# Reading a nanobody interface on ribosome-binding factor A

The binder covers a mixed patch of bacterial ribosome-binding factor A: a leucine-bearing loop, the edge of a strand, and a helix with both basic and acidic side chains. Acidic residues are scattered through the patch, so a binder meets greasy and charged surface close together. The binder is a nanobody, and its CDR1, CDR2 and CDR3 loops make most of the contacts.

Target sequence: MSSKSADKHPYPRSARVNEILREVISDVIVRLEDLDDRLGLLTVTGVETTPDLRHATVFFDSLTPEAKAGLEDRRVQIQGQVNAQTKMKRTPKLDFRIDPAVRSGESVEEIIRRLHAEDEQN
Starting nanobody: QVQLVESGGGLVQAGGSLRLSCAASGSLFNVAKMGWYRQAPGKQRELVAAINIDGRTSYADSVKGRFTISRDNAKNTVYLQMNSLKPGDTAVYYCNLLQYKGPRAIAYWGQGTQVTVSS

Structure prediction before any mutation:
Amino acid sequence: MSSKSADKHPYPRSARVNEILREVISDVIVRLEDLDDRLGLLTVTGVETTPDLRHATVFFDSLTPEAKAGLEDRRVQIQGQVNAQTKMKRTPKLDFRIDPAVRSGESVEEIIRRLHAEDEQN
Amino acid sequence: QVQLVESGGGLVQAGGSLRLSCAASGSLFNVAKMGWYRQAPGKQRELVAAINIDGRTSYADSVKGRFTISRDNAKNTVYLQMNSLKPGDTAVYYCNLLQYKGPRAIAYWGQGTQVTVSS
Repeated sequence: MSSKSADKHPYPRSARVNEILREVISDVIVRLEDLDDRLGLLTVTGVETTPDLRHATVFFDSLTPEAKAGLEDRRVQIQGQVNAQTKMKRTPKLDFRIDPAVRSGESVEEIIRRLHAEDEQN
Repeated sequence: QVQLVESGGGLVQAGGSLRLSCAASGSLFNVAKMGWYRQAPGKQRELVAAINIDGRTSYADSVKGRFTISRDNAKNTVYLQMNSLKPGDTAVYYCNLLQYKGPRAIAYWGQGTQVTVSS
């Protein structure tokens, strides 16, 4: 619990928000995979929100051009379901990207270090 | 904290079959998915097949109908049965495991096993 005074930055800035979004977005996408063969079998490896919660980058272990096109075609639907499930005041605009750690084949220690650094970003 | 050991690669004539194995060990909590990637010389590593925790599978278009991924949960092992092999399947095949750690997943990779398909 933070003991901060009433301040200028009311928005949450925690890995908890990113973890909640990863879980919710994963669930939404799994259900869409039954409806759109372009998606294949996607795994959300992480979500990074901007501090103002206007944008969120969704990282995947694999993202073919066909899968990205399918996600883009369904962006508004995905965002609506995220809003419905999270009850957030603001639904971030989603950007879909391949996770560079999965693509690059980095060592386990390098991946853990990079993920730790990314968790510290706002 | 997770180790992946591939086996089963080798040299085979076109039309032949191989079965790759990947044994996972270590701290196997919150495993999301396991799969096989391949990398040919001068090309980027590409997904070949994957199987998630609930048993759903996916395949690259170039291998559909020829390759089958399966899992033995008791042995923490995934298999790639490769049939009707073509020279274009020649590559180093890497096992991959995704494990959730809070807001992120961590990818683990095996050392790779060479598959060479001669015409």

Residues are numbered sequentially along each chain. Every structure and every effect on binding below is computed by a structure prediction model that judges the interface; nothing is measured, and whether any design really binds is unknown.

In the starting model, the binder's Lys33 (CDR1) reaches the target's Leu41, Thr43 and Asp61. Its CDR2 lies near the target's Leu41 and Asp34. Its CDR3 runs from the target's Arg22 helix to the Thr45 strand, with the binder's Arg104 salt-bridged to the target's Glu48 and Asp99. This design is the first template; each step is compared with the template of the moment, which changes only when a step improves on it.

## The Leu41 loop and the Arg22 helix

Step 1 makes the replacements S58T in CDR2 and P103T in CDR3. Predicted affinity holds about level, and the template stays. Thr58 rests on the target's Leu41 as Ser58 did. Pro103 packs against the target's Asn18 and Glu19; Thr103 touches Ala15 and Glu19 instead, and its backbone hydrogen-bonds to Arg22. The similar size of Ser and Thr may explain why little changes at 58.

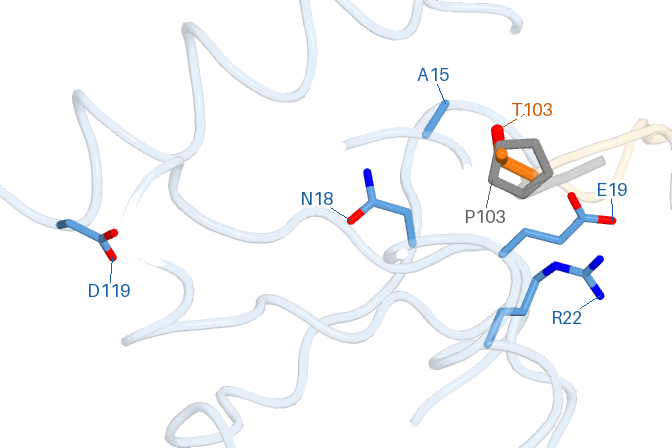
P103T, with the old side chain in gray, the new one in orange and target residues including Asn18, Glu19 and Arg22 in blue. Dashes in these pictures mark polar contacts in a single prediction; the text counts only contacts that most of the models share.

Step 2 tries R56Q in CDR2 with L98N in CDR3. Predicted affinity falls sharply, and the template stays. Arg56 had a salt bridge to the target's Asp34, and Leu98 packed on Thr43 and Asp61. The new model offers no trustworthy placement, so its contacts cannot be read. Losing a positive charge and a greasy side chain together is a likely cause, but the two are not separated.

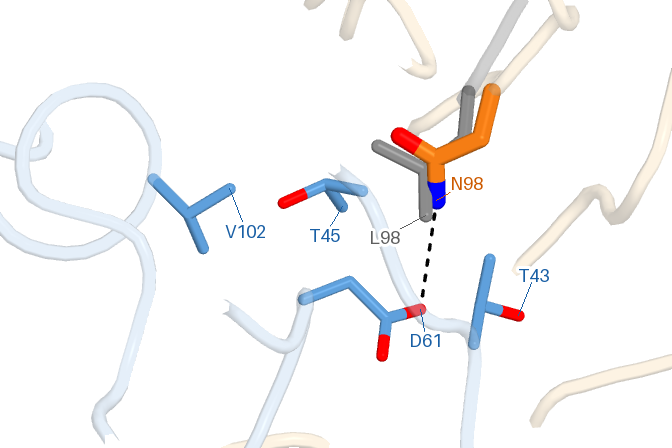
L98N beside the target's Thr43, Thr45, Asp61 and Val102.

Step 3 pairs R56K with A107S, at the far end of CDR3. Predicted affinity is essentially unchanged, so neither replacement is kept. Lys56 trades the salt bridge to the target's Asp34 for one to Glu33 and also rests on Leu41. Ser107 has only slight contact with Val102, where Ala107 packed. Keeping the positive charge at 56 plausibly helps this pair hold level.

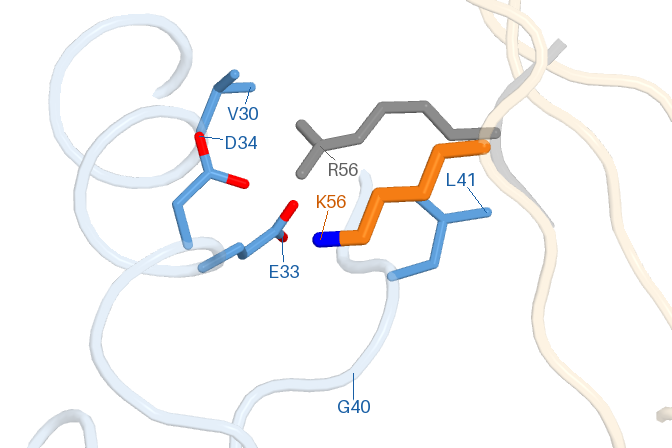
R56K near the target's Glu33, Asp34 and Leu41.

Step 4 brings Y100N and P103D, both in CDR3. Predicted affinity rises, and both enter the template. Tyr100 packed on the target's Arg22; Asn100 hydrogen-bonds to it. Asp103 still packs on Glu19, and its backbone now bonds to Arg22. Ala107 loses its packing on Val102. Polar Asn suits a charged partner, which may contribute, though the pair shares the credit.

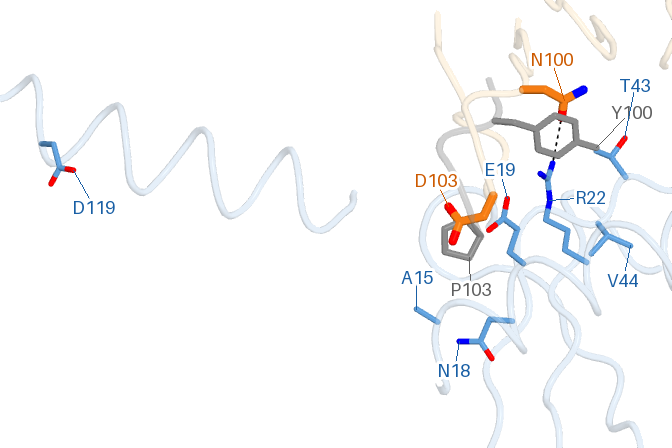
P103D and Y100N around the target's Glu19 and Arg22.

## The acidic strand and its neighbors

Step 5 replaces two arginines of the binder, R56T and R104Q. Predicted affinity drops steeply, and the template stays. There, Arg56 has salt bridges to the target's Glu33 and Asp34, and Arg104 to Asp99. The variant has no dependable pose. Both new side chains are uncharged, so lost attraction to these acids is a reasonable inference.

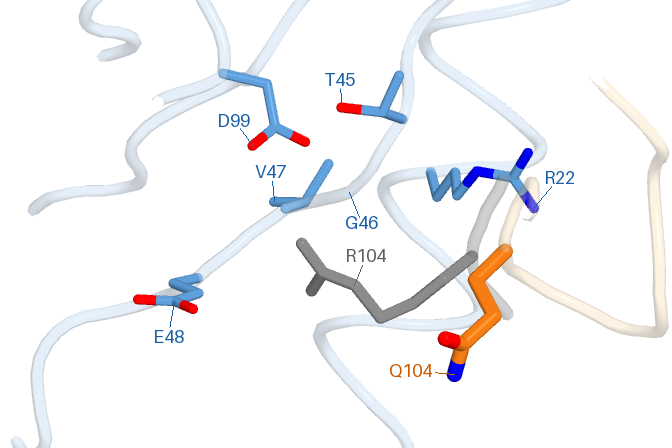
R104Q laid onto the template's pose, near the target's Glu48 and Asp99.

Step 6 introduces N52M in CDR2 and A105D in CDR3. Predicted affinity falls by a wide margin, and neither is kept. Asn52 had packed on the target's Leu41, while Ala105 packed on Thr45 and paired with it backbone to backbone. No reliable arrangement emerges for the variant. A charged, larger side chain may fit poorly at 105, but N52M could share the blame.

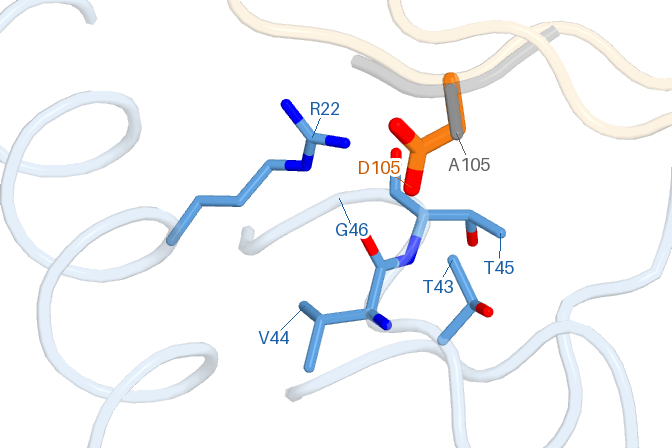
A105D laid onto the template's pose, near the target's Val44 and Thr45.

Step 7 combines K33Y in CDR1, T57I in CDR2 and R104T in CDR3. Predicted affinity again falls heavily, leaving the template as it was. Lys33 had a salt bridge to the target's Asp61 and hydrogen bonds to Thr43 and the backbone of Leu41; Arg104 had its salt bridge to Asp99. Thr57 only grazed Leu41. The model cannot place the variant with confidence. The loss of two positive charges facing acids is the likeliest reason.

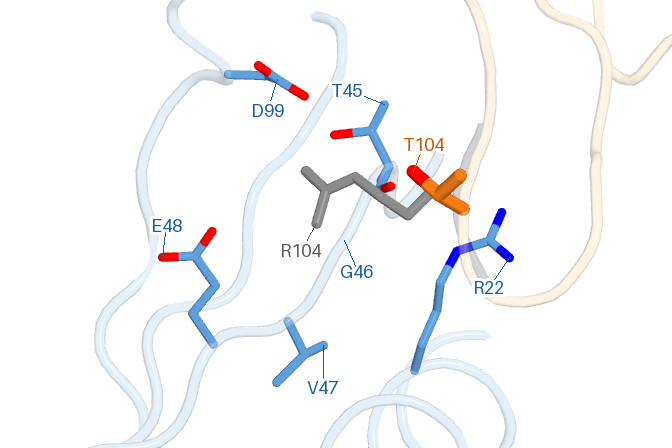
R104T laid onto the template's pose, near the target's Glu48 and Asp99.

Step 8 makes L98E and R104K. Predicted affinity falls far below the template's, so both are dropped. The binder settles differently: Glu98 hydrogen-bonds to the target's Ser62 and packs on Thr64, leaving Thr43 and Asp61, while Lys104 packs on Pro65 rather than bridging to Asp99. Putting a negative charge where Leu98 sat beside Asp61 may help push the binder out of its old pose.

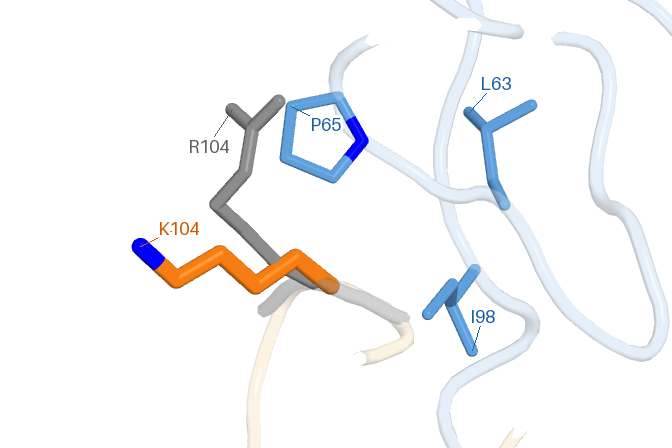
R104K, with the old binder laid onto the new pose, near the target's Leu63, Pro65 and Ile98.

## CDR2 on the loop, CDR3 on the helix

Step 9 carries S58Y and G102S. Predicted affinity rises, and both join the template. Tyr58 packs on the target's Gly40 as well as Leu41, which Ser58 already touched. Gly102 gives up its backbone hydrogen bond to Arg22, and Ser102 only brushes Glu19 and Arg22, but the backbone of the neighboring Lys101 now bonds to Arg22. Arg104 loses its salt bridge to Asp99. The broader aromatic surface at 58 is a plausible benefit, not an isolated one.

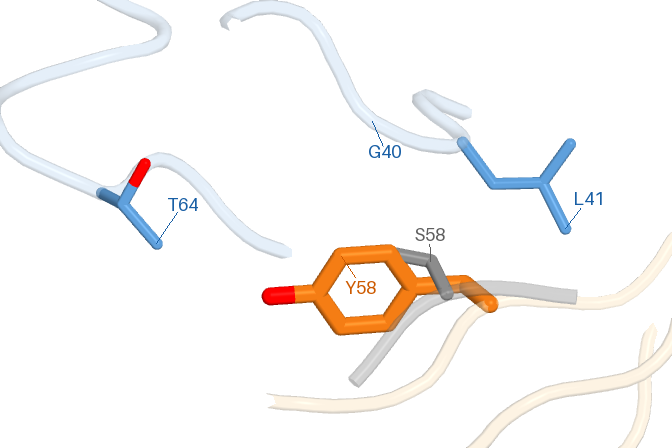
S58Y over the target's Gly40, Leu41 and Thr64.

Step 10 places K33N in CDR1 and I106P in CDR3. Predicted affinity falls sharply; the template is unchanged. Ile106 has no steady contact with the target, whereas Lys33 holds Asp61, Thr43 and Leu41. The variant's pose is too uncertain to interpret. Asn is shorter and uncharged, so it cannot replace the salt bridge, though the proline's effect is unknown.

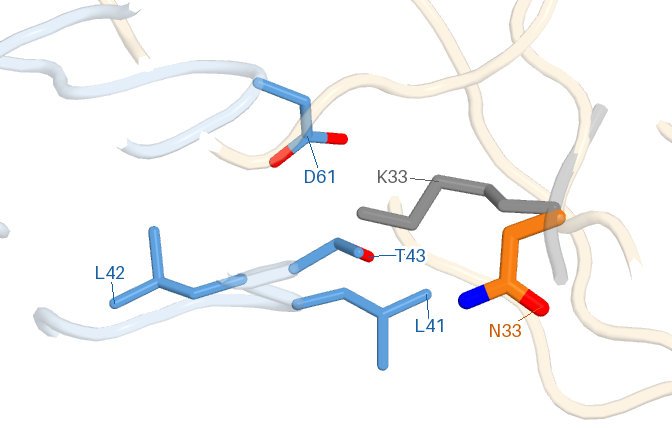
K33N laid onto the template's pose, near the target's Leu41, Thr43 and Asp61.

Step 11 sets R56F alongside Y58I, both in CDR2. Predicted affinity falls a long way, and neither is retained. Phe56 still packs on the target's Leu41 but loses Arg56's salt bridge to Glu33. Ile58 touches Gly40 and Leu41 as Tyr58 did. Elsewhere, the binder's Tyr37 loses a hydrogen bond to the backbone of Asp61 and Asp103 sits near like-charged Glu19, even as Arg104 regains Asp99. The missing charge at 56 probably matters.

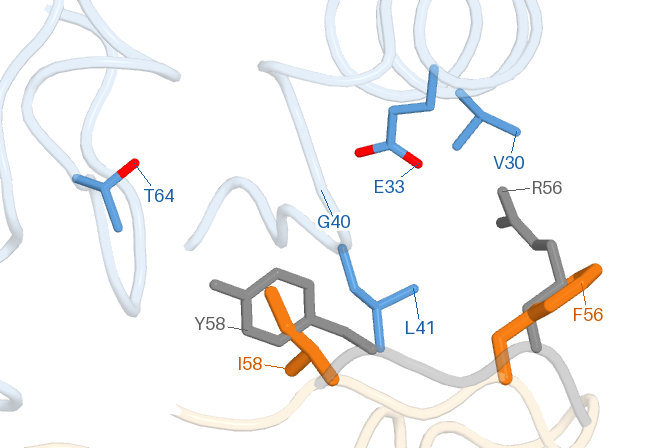
Y58I and R56F around the target's Glu33, Gly40 and Leu41.

Step 12 applies N52K, T57V and R104Y. Predicted affinity declines severely, and the template stands. Lys52 and Val57 touch the target's Leu41 much as Asn52 and Thr57 did. At 104, Arg's backbone hydrogen bond to Arg22 disappears, and Tyr104 merely skims Arg22 and Thr45. Lys33 also stops packing on Leu41. Removing the positive charge at 104 may contribute, but the three replacements are not separated.

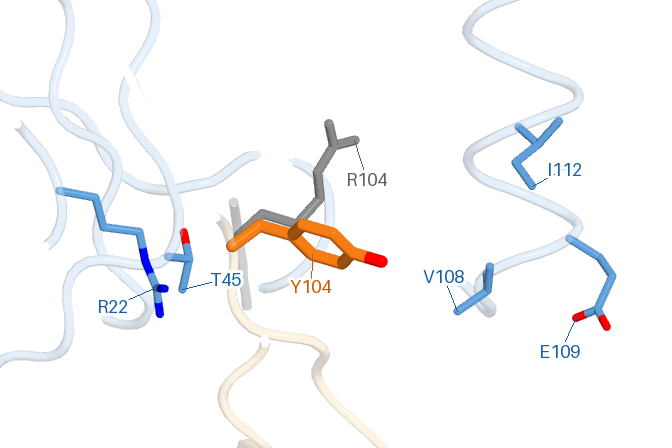
R104Y near the target's Arg22, Thr45 and Glu109.

## The Thr45 strand edge and the Asp61 side

Step 13 tests Y58M with A105S. Predicted affinity falls sharply, so neither is adopted. Met58 still packs on the target's Gly40 and Leu41. Ser105 keeps Ala105's packing and backbone pairing with Thr45 and adds a hydrogen bond to Arg22, while Leu98 gains packing on Thr45. These contacts do not explain the fall.

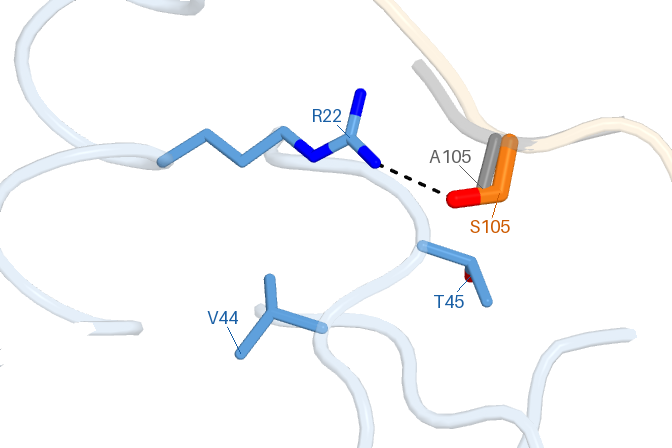
A105S beside the target's Arg22, Val44 and Thr45.

Step 14 joins K33Y, L98A and N100R. Predicted affinity plunges, and the template remains. Lys33 had held Asp61, Leu98 had packed on Thr43 and Asp61, and Asn100 had bonded to Arg22. No convincing pose replaces them. Tyr33 lacks the charge for Asp61, and Arg100 would bring like charge toward the target's Arg22; either could hurt.

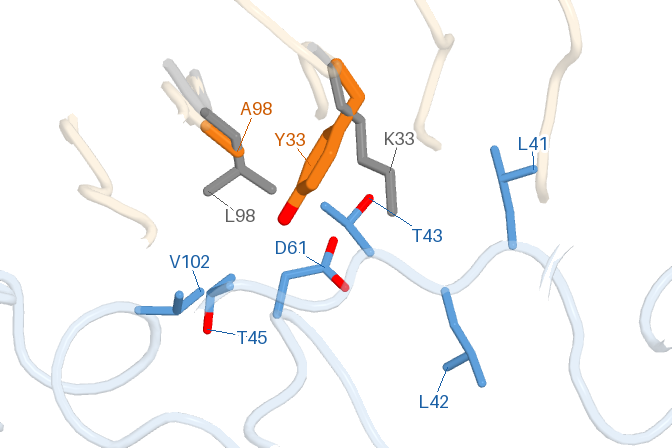
K33Y and L98A laid onto the template's pose, near the target's Leu41, Thr43 and Asp61.

Step 15 puts A105Q and A107T into CDR3. Predicted affinity falls steeply, and both are set aside. Ala105 had packed and paired with the target's Thr45, and Ala107 had packed on Val102. The variant's placement cannot be trusted. Both new side chains are larger, so crowding is possible, but the contacts cannot confirm it.

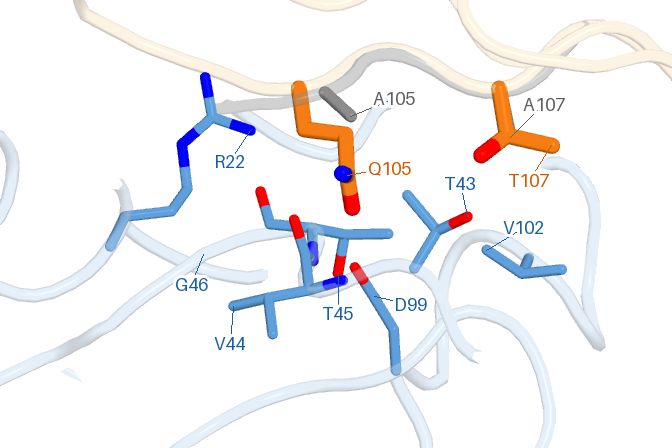
A105Q and A107T laid onto the template's pose, near the target's Thr45 and Val102.

Step 16 offers N100Y, D103P and A105S. Predicted affinity rises, and all three enter the template, returning 100 and 103 to their starting residues. Tyr100 packs on the target's Arg22 in place of Asn100's hydrogen bond, and Pro103's backbone bonds to Arg22. Ser105 keeps its hold on Thr45 and adds a hydrogen bond to Arg22. Leu98 gains Thr45; Arg104 packs on Phe59 and regains Asp99; Tyr37 loses its bond to Asp61's backbone. Small, polar Ser plausibly suits this spot, but the credit is shared.

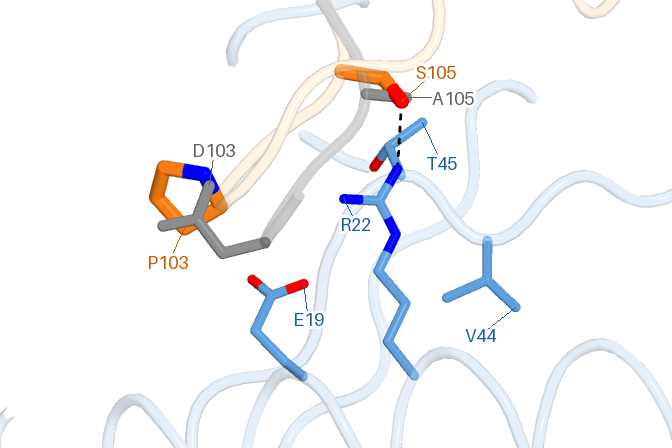
D103P and A105S near the target's Glu19, Arg22 and Thr45.

Step 17 pairs R56K with S105N. Predicted affinity falls sharply, and the template keeps Arg56 and Ser105. Lys56 retains the salt bridge to the target's Glu33 and adds Asp34. Asn105 preserves Ser105's contacts and adds a hydrogen bond to the backbone of Val44. Lys33 loses packing on Asp61, a modest change that does not account for the size of the drop.

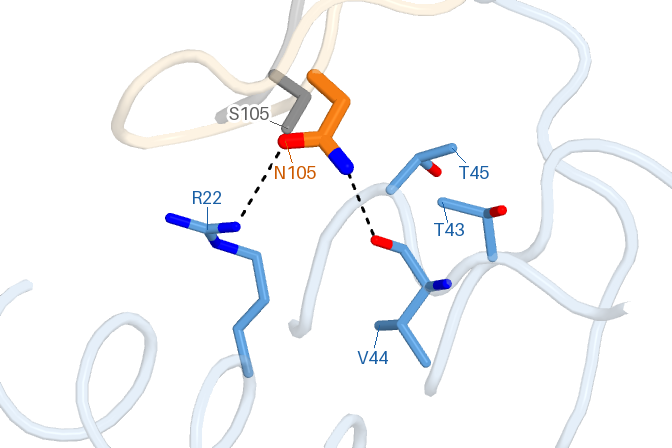
S105N near the target's Arg22, Val44 and Thr45.

Step 18 substitutes K33V and R56Y. Predicted affinity falls far, and the template is kept. Lys33 had bridged to the target's Asp61, and Arg56 to Glu33. No credible pose appears for the variant. Both replacements remove positive charge opposite an acid, the likeliest common cause.

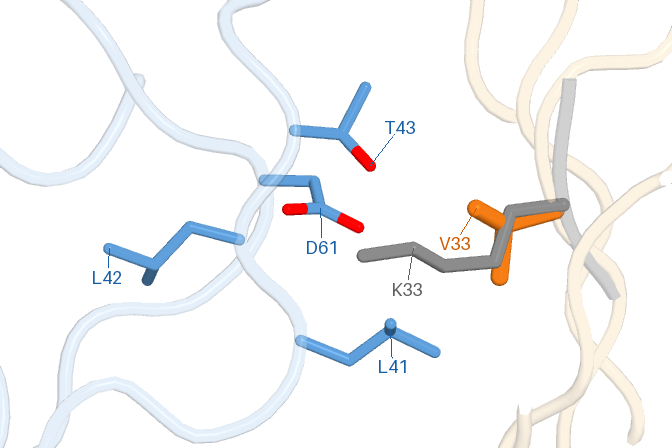
K33V laid onto the template's pose, near the target's Leu41, Thr43 and Asp61.

The template from step 16 is the overall best, with predicted affinity far above the starting design's. It differs from the start by S58Y, G102S and A105S.

Final nanobody: QVQLVESGGGLVQAGGSLRLSCAASGSLFNVAKMGWYRQAPGKQRELVAAINIDGRTYYADSVKGRFTISRDNAKNTVYLQMNSLKPGDTAVYYCNLLQYKSPRSIAYWGQGTQVTVSS

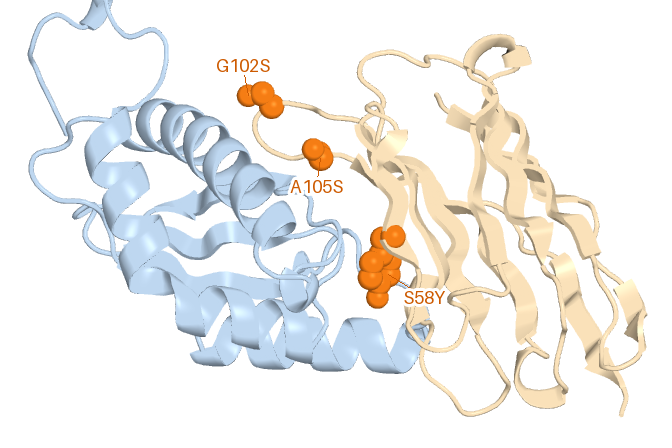
The whole final complex, target in pale blue and binder in pale orange, with side chains that differ from the start as orange spheres.

## What this target wants from a binder

The predictions favor positive charge opposite the target's acids. Lys33 serves Asp61, and Tyr, Asn and Val there all accompany sharp falls. Arg56 serves Glu33; Lys holds level in one pairing but not in another, while uncharged replacements all coincide with falls. Arg104 is best left as Arg, although one improved template lacks its salt bridge.

Leu98 should stay greasy and full-sized: Asn, Glu and Ala all appear in steps that fall. At 105, a small residue is favored, Ala or Ser, and Asp, Gln and Asn are best avoided. At 58, Tyr is the favored cover for the Leu41 loop; Ile and Met touch the same residues yet appear only in falls.

Facing Arg22, positions 100 and 103 accept either Tyr with Pro or Asn with Asp, while Arg at 100 is a risk. Asn52 is worth keeping, since Met and Lys both come with losses. Because replacements always arrived together, each of these preferences is a computed tendency, not a proven rule.